# Nanobody replacements against the response regulator NreC

The nanobody covered a mostly helical surface, together with a short loop, on NreC, a NarL-family two-component response regulator from Filimonas. The target sequence may represent a single domain of the protein.

Target sequence: MMDIQVYNRQQRLSRRESEILRLVALGLTSDKIAAQLFVSRRTVENHRANIRRKLDAQNTAGMLHKAMQERLL

Starting nanobody sequence: ELQLVESGGGLVQAGGSLTVSCAASGRTFSDFNMGWSRQAPGKERELVAVIEASGYTDYADTVKGRFTISRDNAKNTLYLQMNSLKPEDTAMYYCAADDPRLIFAQYWGQGTQVTVSG

Co-folded model of the target and the binder:
């Protein structure tokens, strides 16, 4: 019997989240990401928090590590 | 596809006000994040103001309280109201749009010059 939690373990990143993840991996700050995407710094930080939640990561380094393991980069 | 044309730039005295406009054509821009950037001679282009598709706005610290971004989706036009202008606001002002659903789908206008003297 399949565990429903295993079936729904991962949420996929949105297209915008994937774009922001790549920019973070390139070393851009939230301010520079915001300027590049024409959004507020707050919006970038919200996306970064959502990416960390979806990847089950506690910080940027953990997020990038898990993103590499899942081939999201 | 989306084309942006700025207008309304000019020469204004320090302390004065000016509104620049950005007319969009080719398609409606209501789903786009929009913004104004500026570039002074010898300086890098910098973000001035954004208005997200949601309506949320934000500003560079250097213009906060003096500049107001707005959009009229029925007219497909973006505005930047600039008050209490300073000589350091002198720059070419560019309108830009970003489609948040697509990677690298950005559109830029040719810019309009704002010169603040005095």
């Amino acid at each position: 019997m399949m565990d429903i939690q295993v079936y729904n373990r991962q949420q996929r990143l949105s297209r915008r989240e994937s774009e922001i993840l790549r920019l973070v991996a390139l070393g851009l700050t939230s301010d520079k990401i915001a300027a590049q995407l024409f959004v507020s710094r707050r919006t970038v930080e919200n996306h970064r928090a959502n990416i960390r939640r979806k990847l089950d990561a506690q910080n940027t380094a953990g997020m990038l590590h898990k993103a590499m393991q899942e081939r999201l980069l | 596809e989306l084309q942006l044309v700025e207008s309304g730039g000019g020469l204004v005295q320090a302390g004065g006000s000016l509104t620049v406009s950005c007319a969009a054509s080719g398609r409606t821009f209501s789903d786009f994040n929009m913004g104004w950037s500026r570039q002074a001679p010898g300086k890098e282009r910098e973000l001035v103001a954004v208005i997200e598709a949601s309506g949320y706005t934000d500003y560079a610290d250097t213009v906060k309280g003096r500049f107001t971004i707005s959009r009229d989706n029925a007219k497909n036009t973006l505005y930047l109201q600039m008050n209490s202008l300073k000589p350091e606001d002198t720059a070419m002002y560019y309108c830009a749009a970003d489609d948040p659903r697509l990677i690298f789908a950005q559109y830029w206008g040719q810019g309009t010059q704002v010169t603040v003297s005095g």

All structures and outcomes here were computed rather than measured. Numbering is sequential along each chain and does not follow an antibody scheme. Each variant was made from the running best, initially the starting nanobody.

1. A105N replaced a CDR3 alanine that had no stable contact with the target. Against the running best, it likely tied on predicted binding and was not kept. Asn105 found no partner either, which probably explained the tie.

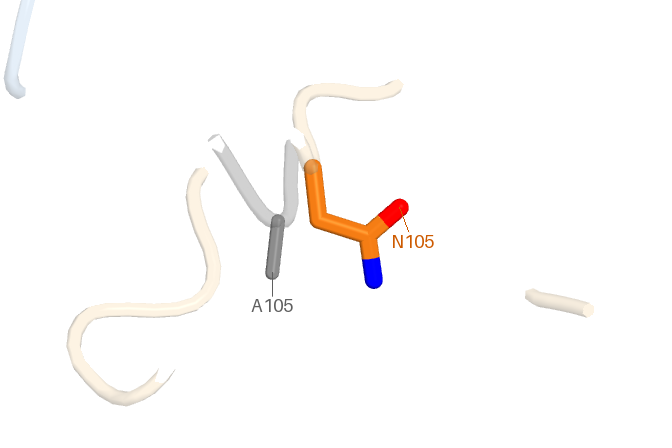
A105N, with the old side chain in gray and the new in orange; target residues, blue in close-ups, are too distant to appear. Only one of the repeated predictions is pictured each time, with dashes for its possible hydrogen bonds; the discussion ignores those that don't recur across predictions.

2. E52Q replaced a CDR2 glutamate that lay against target Val39 and hydrogen-bonded to target Thr43 and to the backbone and side chain of Ser40. Predicted affinity was reduced, so Glu52 stayed. The variant could not be placed reliably on the target. A charged carboxylate may have suited this cluster of hydrogen-bond donors better than a neutral amide.

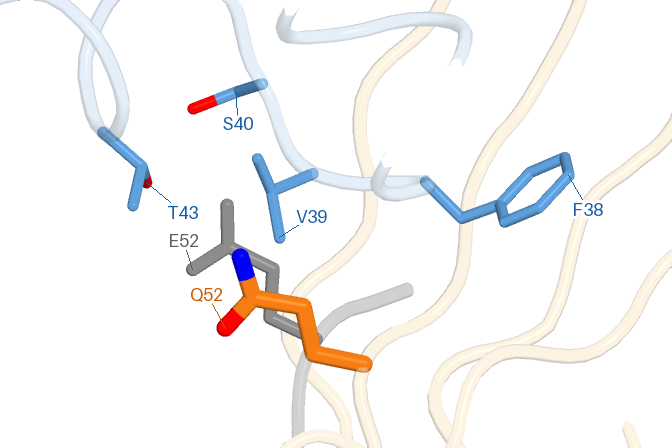
E52Q with target Phe38, Val39, Ser40 and Thr43.

3. L102D replaced a CDR3 leucine that grazed target Glu19. Taken alone, the variant was expected to bind about as tightly as the running best, and it was set aside. Its position on the target was uncertain, so contacts could not explain the tie.

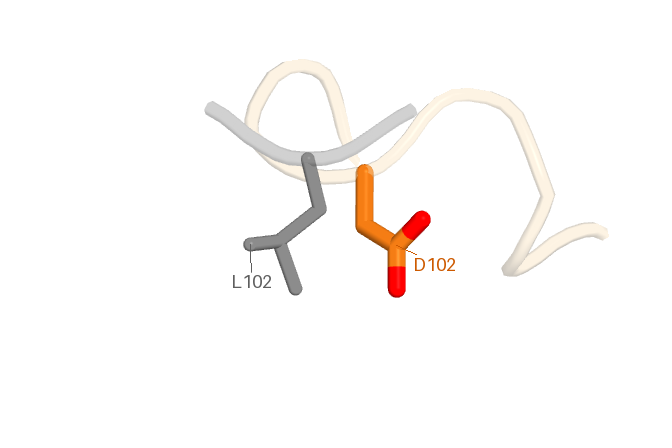
L102D, with no target residue near enough to draw.

4. D98N, I103A, A105N and Q106N changed CDR3 together. Asp98 had formed a salt bridge with target Arg16 and touched Leu37 and Phe38. Ile103 had rested on target Glu19, Ala105 had no steady partner, and Gln106 had hydrogen-bonded to the target Gln36 backbone. The variant's computed affinity seemed higher, and it became the running best. Asn98 hydrogen-bonded to target Arg16 and still met Leu37, while Ala103 and Asn106 preserved their predecessors' contacts and Asn105 made none. Shorter side chains at 103 and 106 may have fitted more easily, but no single replacement could be credited.

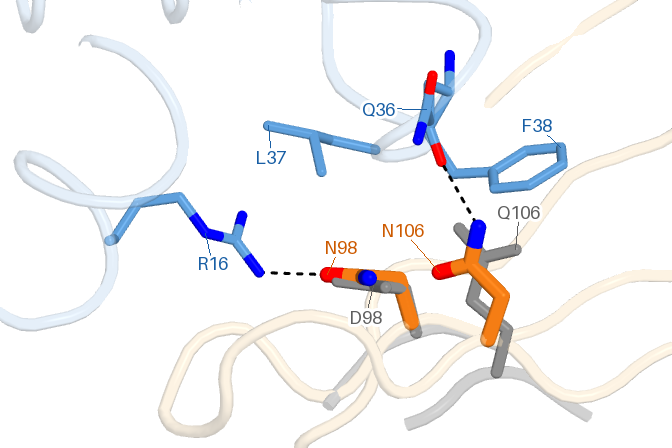
D98N and Q106N with target Arg16, Gln36, Leu37 and Phe38.

5. Y56I replaced a CDR2 tyrosine that leaned on target Ser40 and Arg42. Against the running best, it likely won on predicted binding by a wide margin and was carried forward. Ile56 only brushed target Ser40 and Thr43, but binder Asp58 gained a hydrogen bond to the target Arg41 backbone, and binder Asn106 reached target Phe38. Removing the bulky ring may have let other parts of the nanobody settle closer.

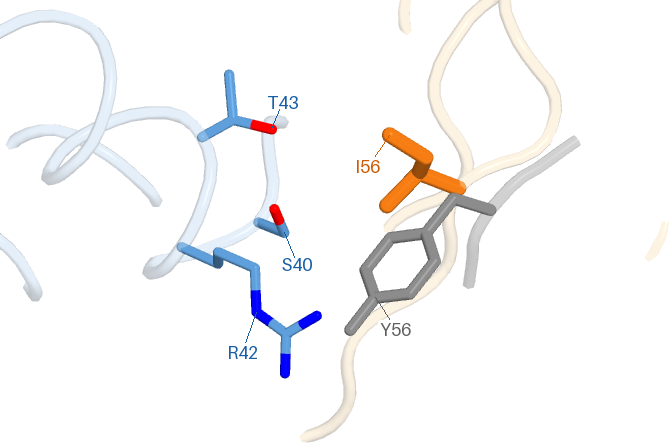
Y56I with target Ser40, Arg42 and Thr43.

6. D99Q replaced a CDR3 aspartate in marginal contact with target Arg16. Modelled affinity was essentially unchanged, and Asp99 stayed. Gln99 had no lasting partner, and binder Asn98 lost a contact with target Phe38. Neither that contact nor the charge at 99 appeared to matter much.

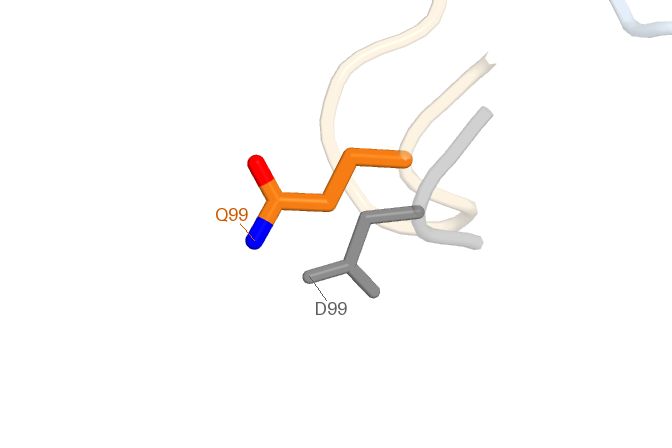
D99Q, with no target residue within drawing distance.

7. V50L enlarged a CDR2 valine that sat against target Phe38 and Val39. Taken alone, the variant was predicted to bind less tightly than the running best and was dropped. Leu50 touched the same pair, but binder Asp58 lost its bond to the target Arg41 backbone, and binder Asn98 and Asn106 lost contact with target Phe38. The longer side chain probably shifted the fit around the target loop.

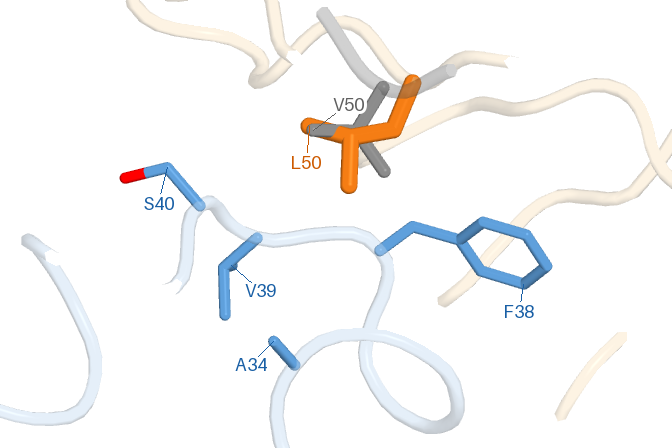
V50L with target Ala34, Phe38, Val39 and Ser40.

8. R101D and L102D put two acidic residues into CDR3. Arg101 had skimmed target Arg15, and Leu102 had no stable contact in this design. Predicted affinity seemed higher than that of the running best, and both replacements were kept. The Asp101 backbone hydrogen-bonded to target Arg15, which Asp102 touched lightly. The binder's Pro100 backbone switched its hydrogen bond from target Arg16 to Arg15. Binder Asn98 and Ala103 gained hydrogen bonds to target Gln36, although Asn98 lost touch with target Phe38. Negative charge plausibly suited this arginine-bearing patch, even without a new salt bridge. L102D had tied in an earlier background, which pointed to R101D or to the combination.

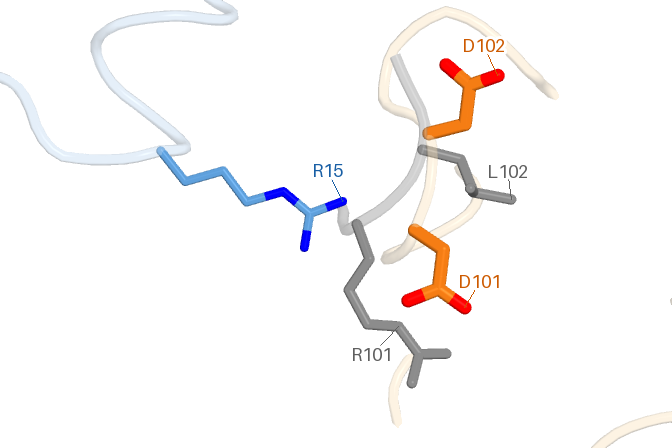
R101D and L102D with target Arg15, the old binder superimposed on the new pose.

9. N33L and D102T replaced a CDR1 asparagine lying against target Phe38 and Val39 and the CDR3 aspartate at the edge of target Arg15. Against the running best, the pair likely lost heavily on predicted binding and was discarded. No dependable binding arrangement emerged. Asn33 was the more closely engaged residue, which made its loss the likelier cause, but the two effects were not separated.

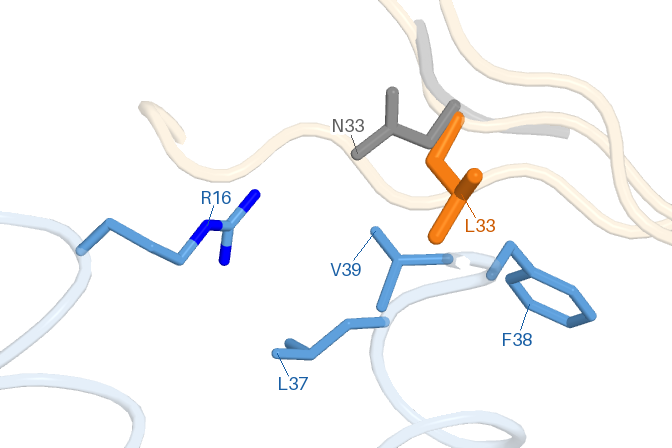
N33L with target Arg16, Leu37, Phe38 and Val39, the variant superimposed on the earlier design's pose.

10. V50W and A96V enlarged two binder residues that touched target Phe38, with Val50 also meeting target Val39. Computed affinity was greatly reduced, and neither was kept. Both new side chains retained those contacts, and Trp50 added a hydrogen bond to the target Val39 backbone. However, binder Glu52 lost hydrogen bonds to target Ser40 and Thr43, and binder Asp58 came away from Ser40. The added bulk may have displaced more valuable polar contacts.

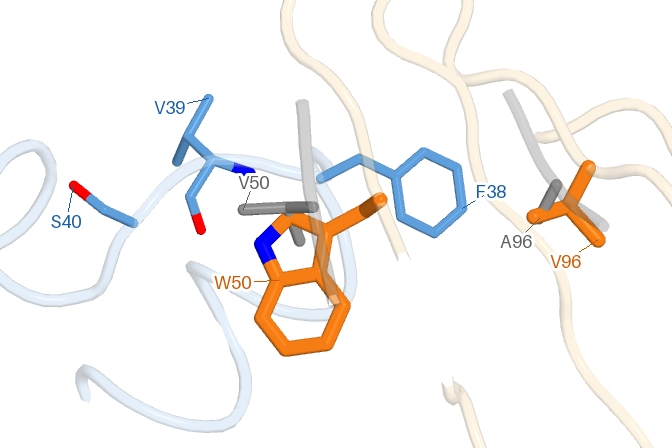
V50W and A96V with target Phe38, Val39 and Ser40.

11. A96M lengthened the CDR3 alanine beside target Phe38. Taken alone, the variant was expected to bind far less tightly than the running best, so Ala96 stayed. Met96 still met target Phe38 and binder Asn98 gained contact with it, but the binder's framework Trp108 lost the ring. Methionine probably crowded a pocket that alanine had lined without obstructing.

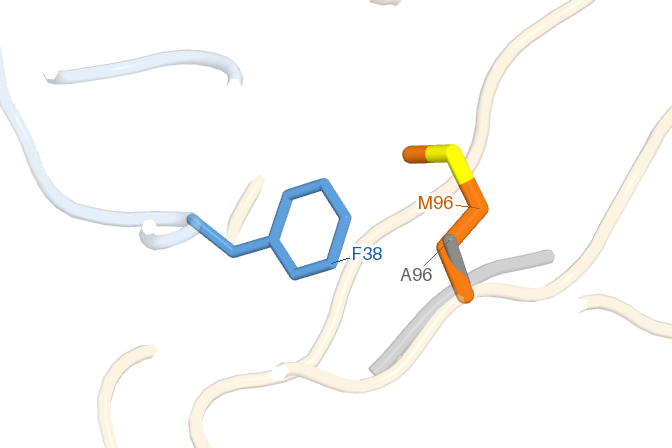
A96M with target Phe38.

12. A97L and F104S changed CDR3, where Ala97 had grazed target Phe38 and Phe104 had lain across target Arg22, Leu23 and Leu26. The variant's modelled affinity seemed lower, and the running best stood. Leu97 remained peripheral, Ser104 made no stable contact, and binder Asn98 lost its bond to the target Gln36 backbone. Losing the aromatic cover on that helix was a plausible cause, though A97L may have contributed.

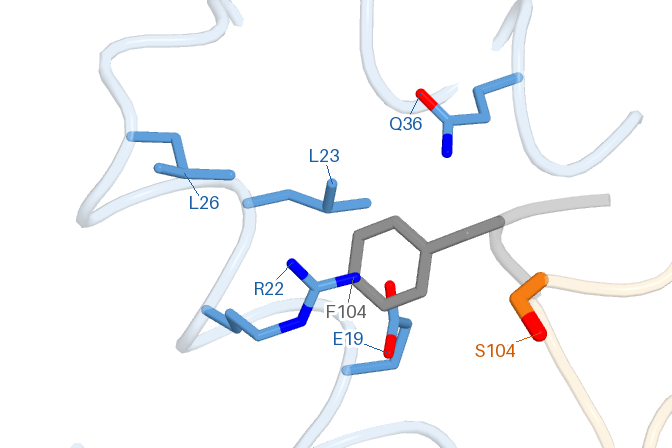
F104S with target Glu19, Arg22, Leu23, Leu26 and Gln36.

13. V50L and F104T replaced the valine against target Phe38 and Val39 and the phenylalanine against target Arg22, Leu23 and Leu26. Against the running best, the pair likely lost by a large margin on predicted binding and was dropped. Leu50 kept its neighbours, while Thr104 only brushed target Gln36. Binder Glu52, Asp58 and Asp101 lost hydrogen bonds to target Ser40, Arg41 and Arg15, respectively. V50L had already fared worse alone, and removing the ring probably compounded its effect.

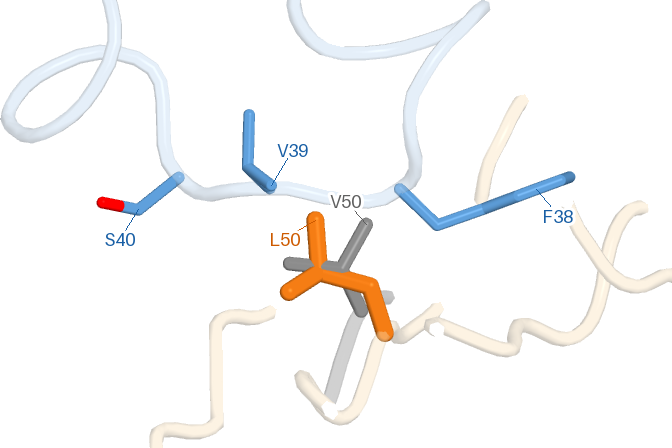
V50L with target Phe38, Val39 and Ser40.

14. G35D and E52M replaced a CDR1 glycine just within reach of target Phe38 and the glutamate that touched target Val39 and hydrogen-bonded to Ser40 and Thr43. Predicted affinity was sharply reduced, and the variant was not kept. Its placement was too uncertain to assign contacts. Methionine could not reproduce the carboxylate's hydrogen bonds, and aspartate may have buried a charge beside the target ring; either could have been responsible.

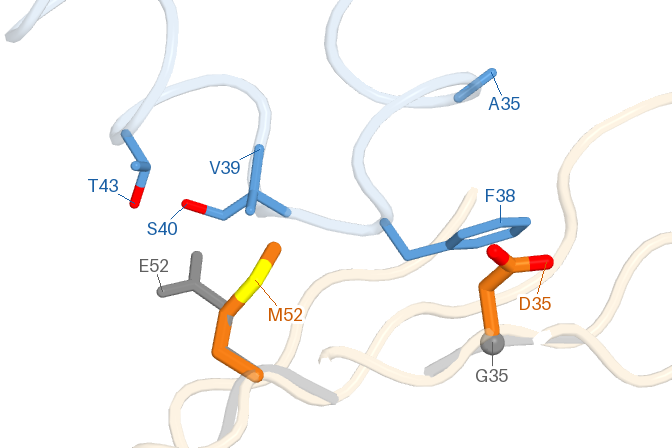
G35D and E52M with target Ala35, Phe38, Val39, Ser40 and Thr43, the variant superimposed on the earlier design's pose.

15. G35L gave a side chain to the same binder glycine at the fringe of target Phe38. Taken alone, the variant was predicted to bind much less tightly than the running best, so Gly35 stayed. Leu35 pressed against the ring, but the binder's framework Leu47 lost target Ala35 and Phe38, and binder Asp58 lost its bond to the target Arg41 backbone. Glycine apparently left room that the target ring needed.

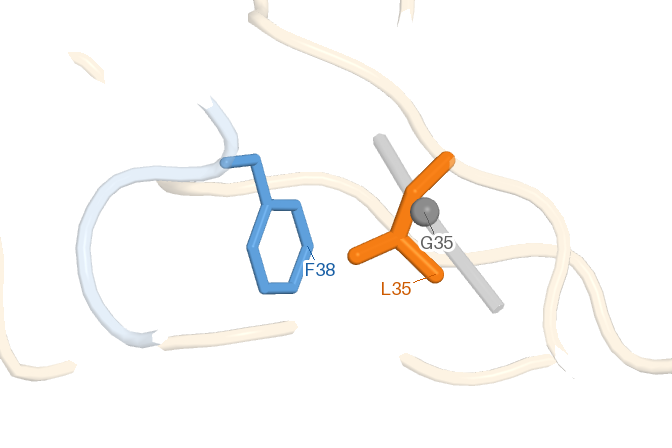
G35L with target Phe38.

16. N98L and A103E replaced two CDR3 residues that hydrogen-bonded to target Gln36. Asn98 had also touched target Leu37, and Ala103 had rested on target Glu19. Computed affinity seemed far lower than that of the running best, and the pair was discarded. The modelled complex was unreliable. Leucine lacked the hydrogen-bonding amide, and Glu103 may have been repelled by target Glu19, but neither explanation was tested alone.

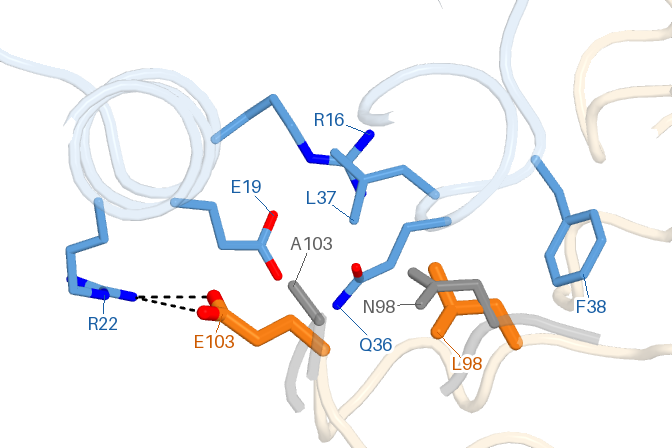
N98L and A103E with target Arg16, Glu19, Arg22, Gln36, Leu37 and Phe38.

17. T28A replaced a CDR1 threonine with no persistent target contact. Against the running best, it likely tied on predicted binding and was not adopted. Ala28 also stayed clear of the target, which probably accounted for the tie, although binder Pro100 lost its backbone bond to target Arg15.

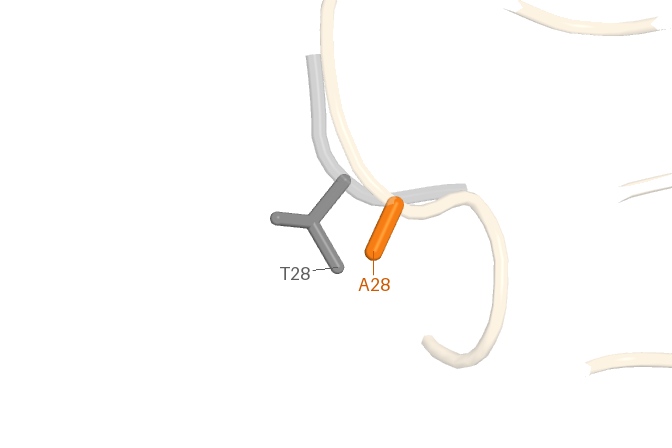
T28A, with no target residue close enough to show.

The overall best was variant 8, which carried Y56I, D98N, R101D, L102D, I103A, A105N and Q106N. Its predicted binding was far better than that of the starting nanobody, and its interface was modelled with moderate confidence.

Final nanobody sequence: ELQLVESGGGLVQAGGSLTVSCAASGRTFSDFNMGWSRQAPGKERELVAVIEASGITDYADTVKGRFTISRDNAKNTLYLQMNSLKPEDTAMYYCAANDPDDAFNNYWGQGTQVTVSG

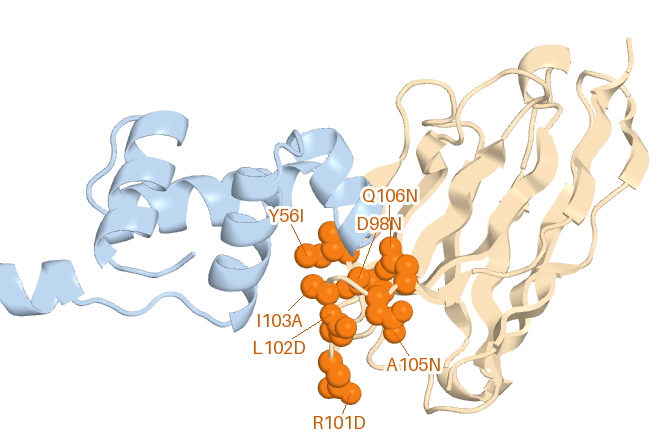
The whole final complex, with the target in pale blue, the binder in pale orange and side chains that differ from the start as orange spheres.

The predictions favored a close but uncrowded pocket for target Phe38, lined by binder Asn33, Leu47, Val50, Ala96, Asn106 and Trp108, with Gly35 leaving space. Beside it, they favored glutamate at binder position 52 for target Ser40 and Thr43, and isoleucine over tyrosine at binder position 56. In the final model, binder Asp58 and Asp61 formed salt bridges with target Arg41, which also bonded to the binder's Tyr59 backbone.

In CDR3, where the evidence came mostly from combined replacements, the predictions favored an amide at 98 and a small residue at 103 near target Gln36, acidic residues at 101 and 102 near target Arg15, and an aromatic ring at 104 over target Arg22, Leu23 and Leu26. They disfavored removing the carboxylate at binder position 52 and adding bulk at 35, 50 or 96, even when the larger side chain made contacts of its own.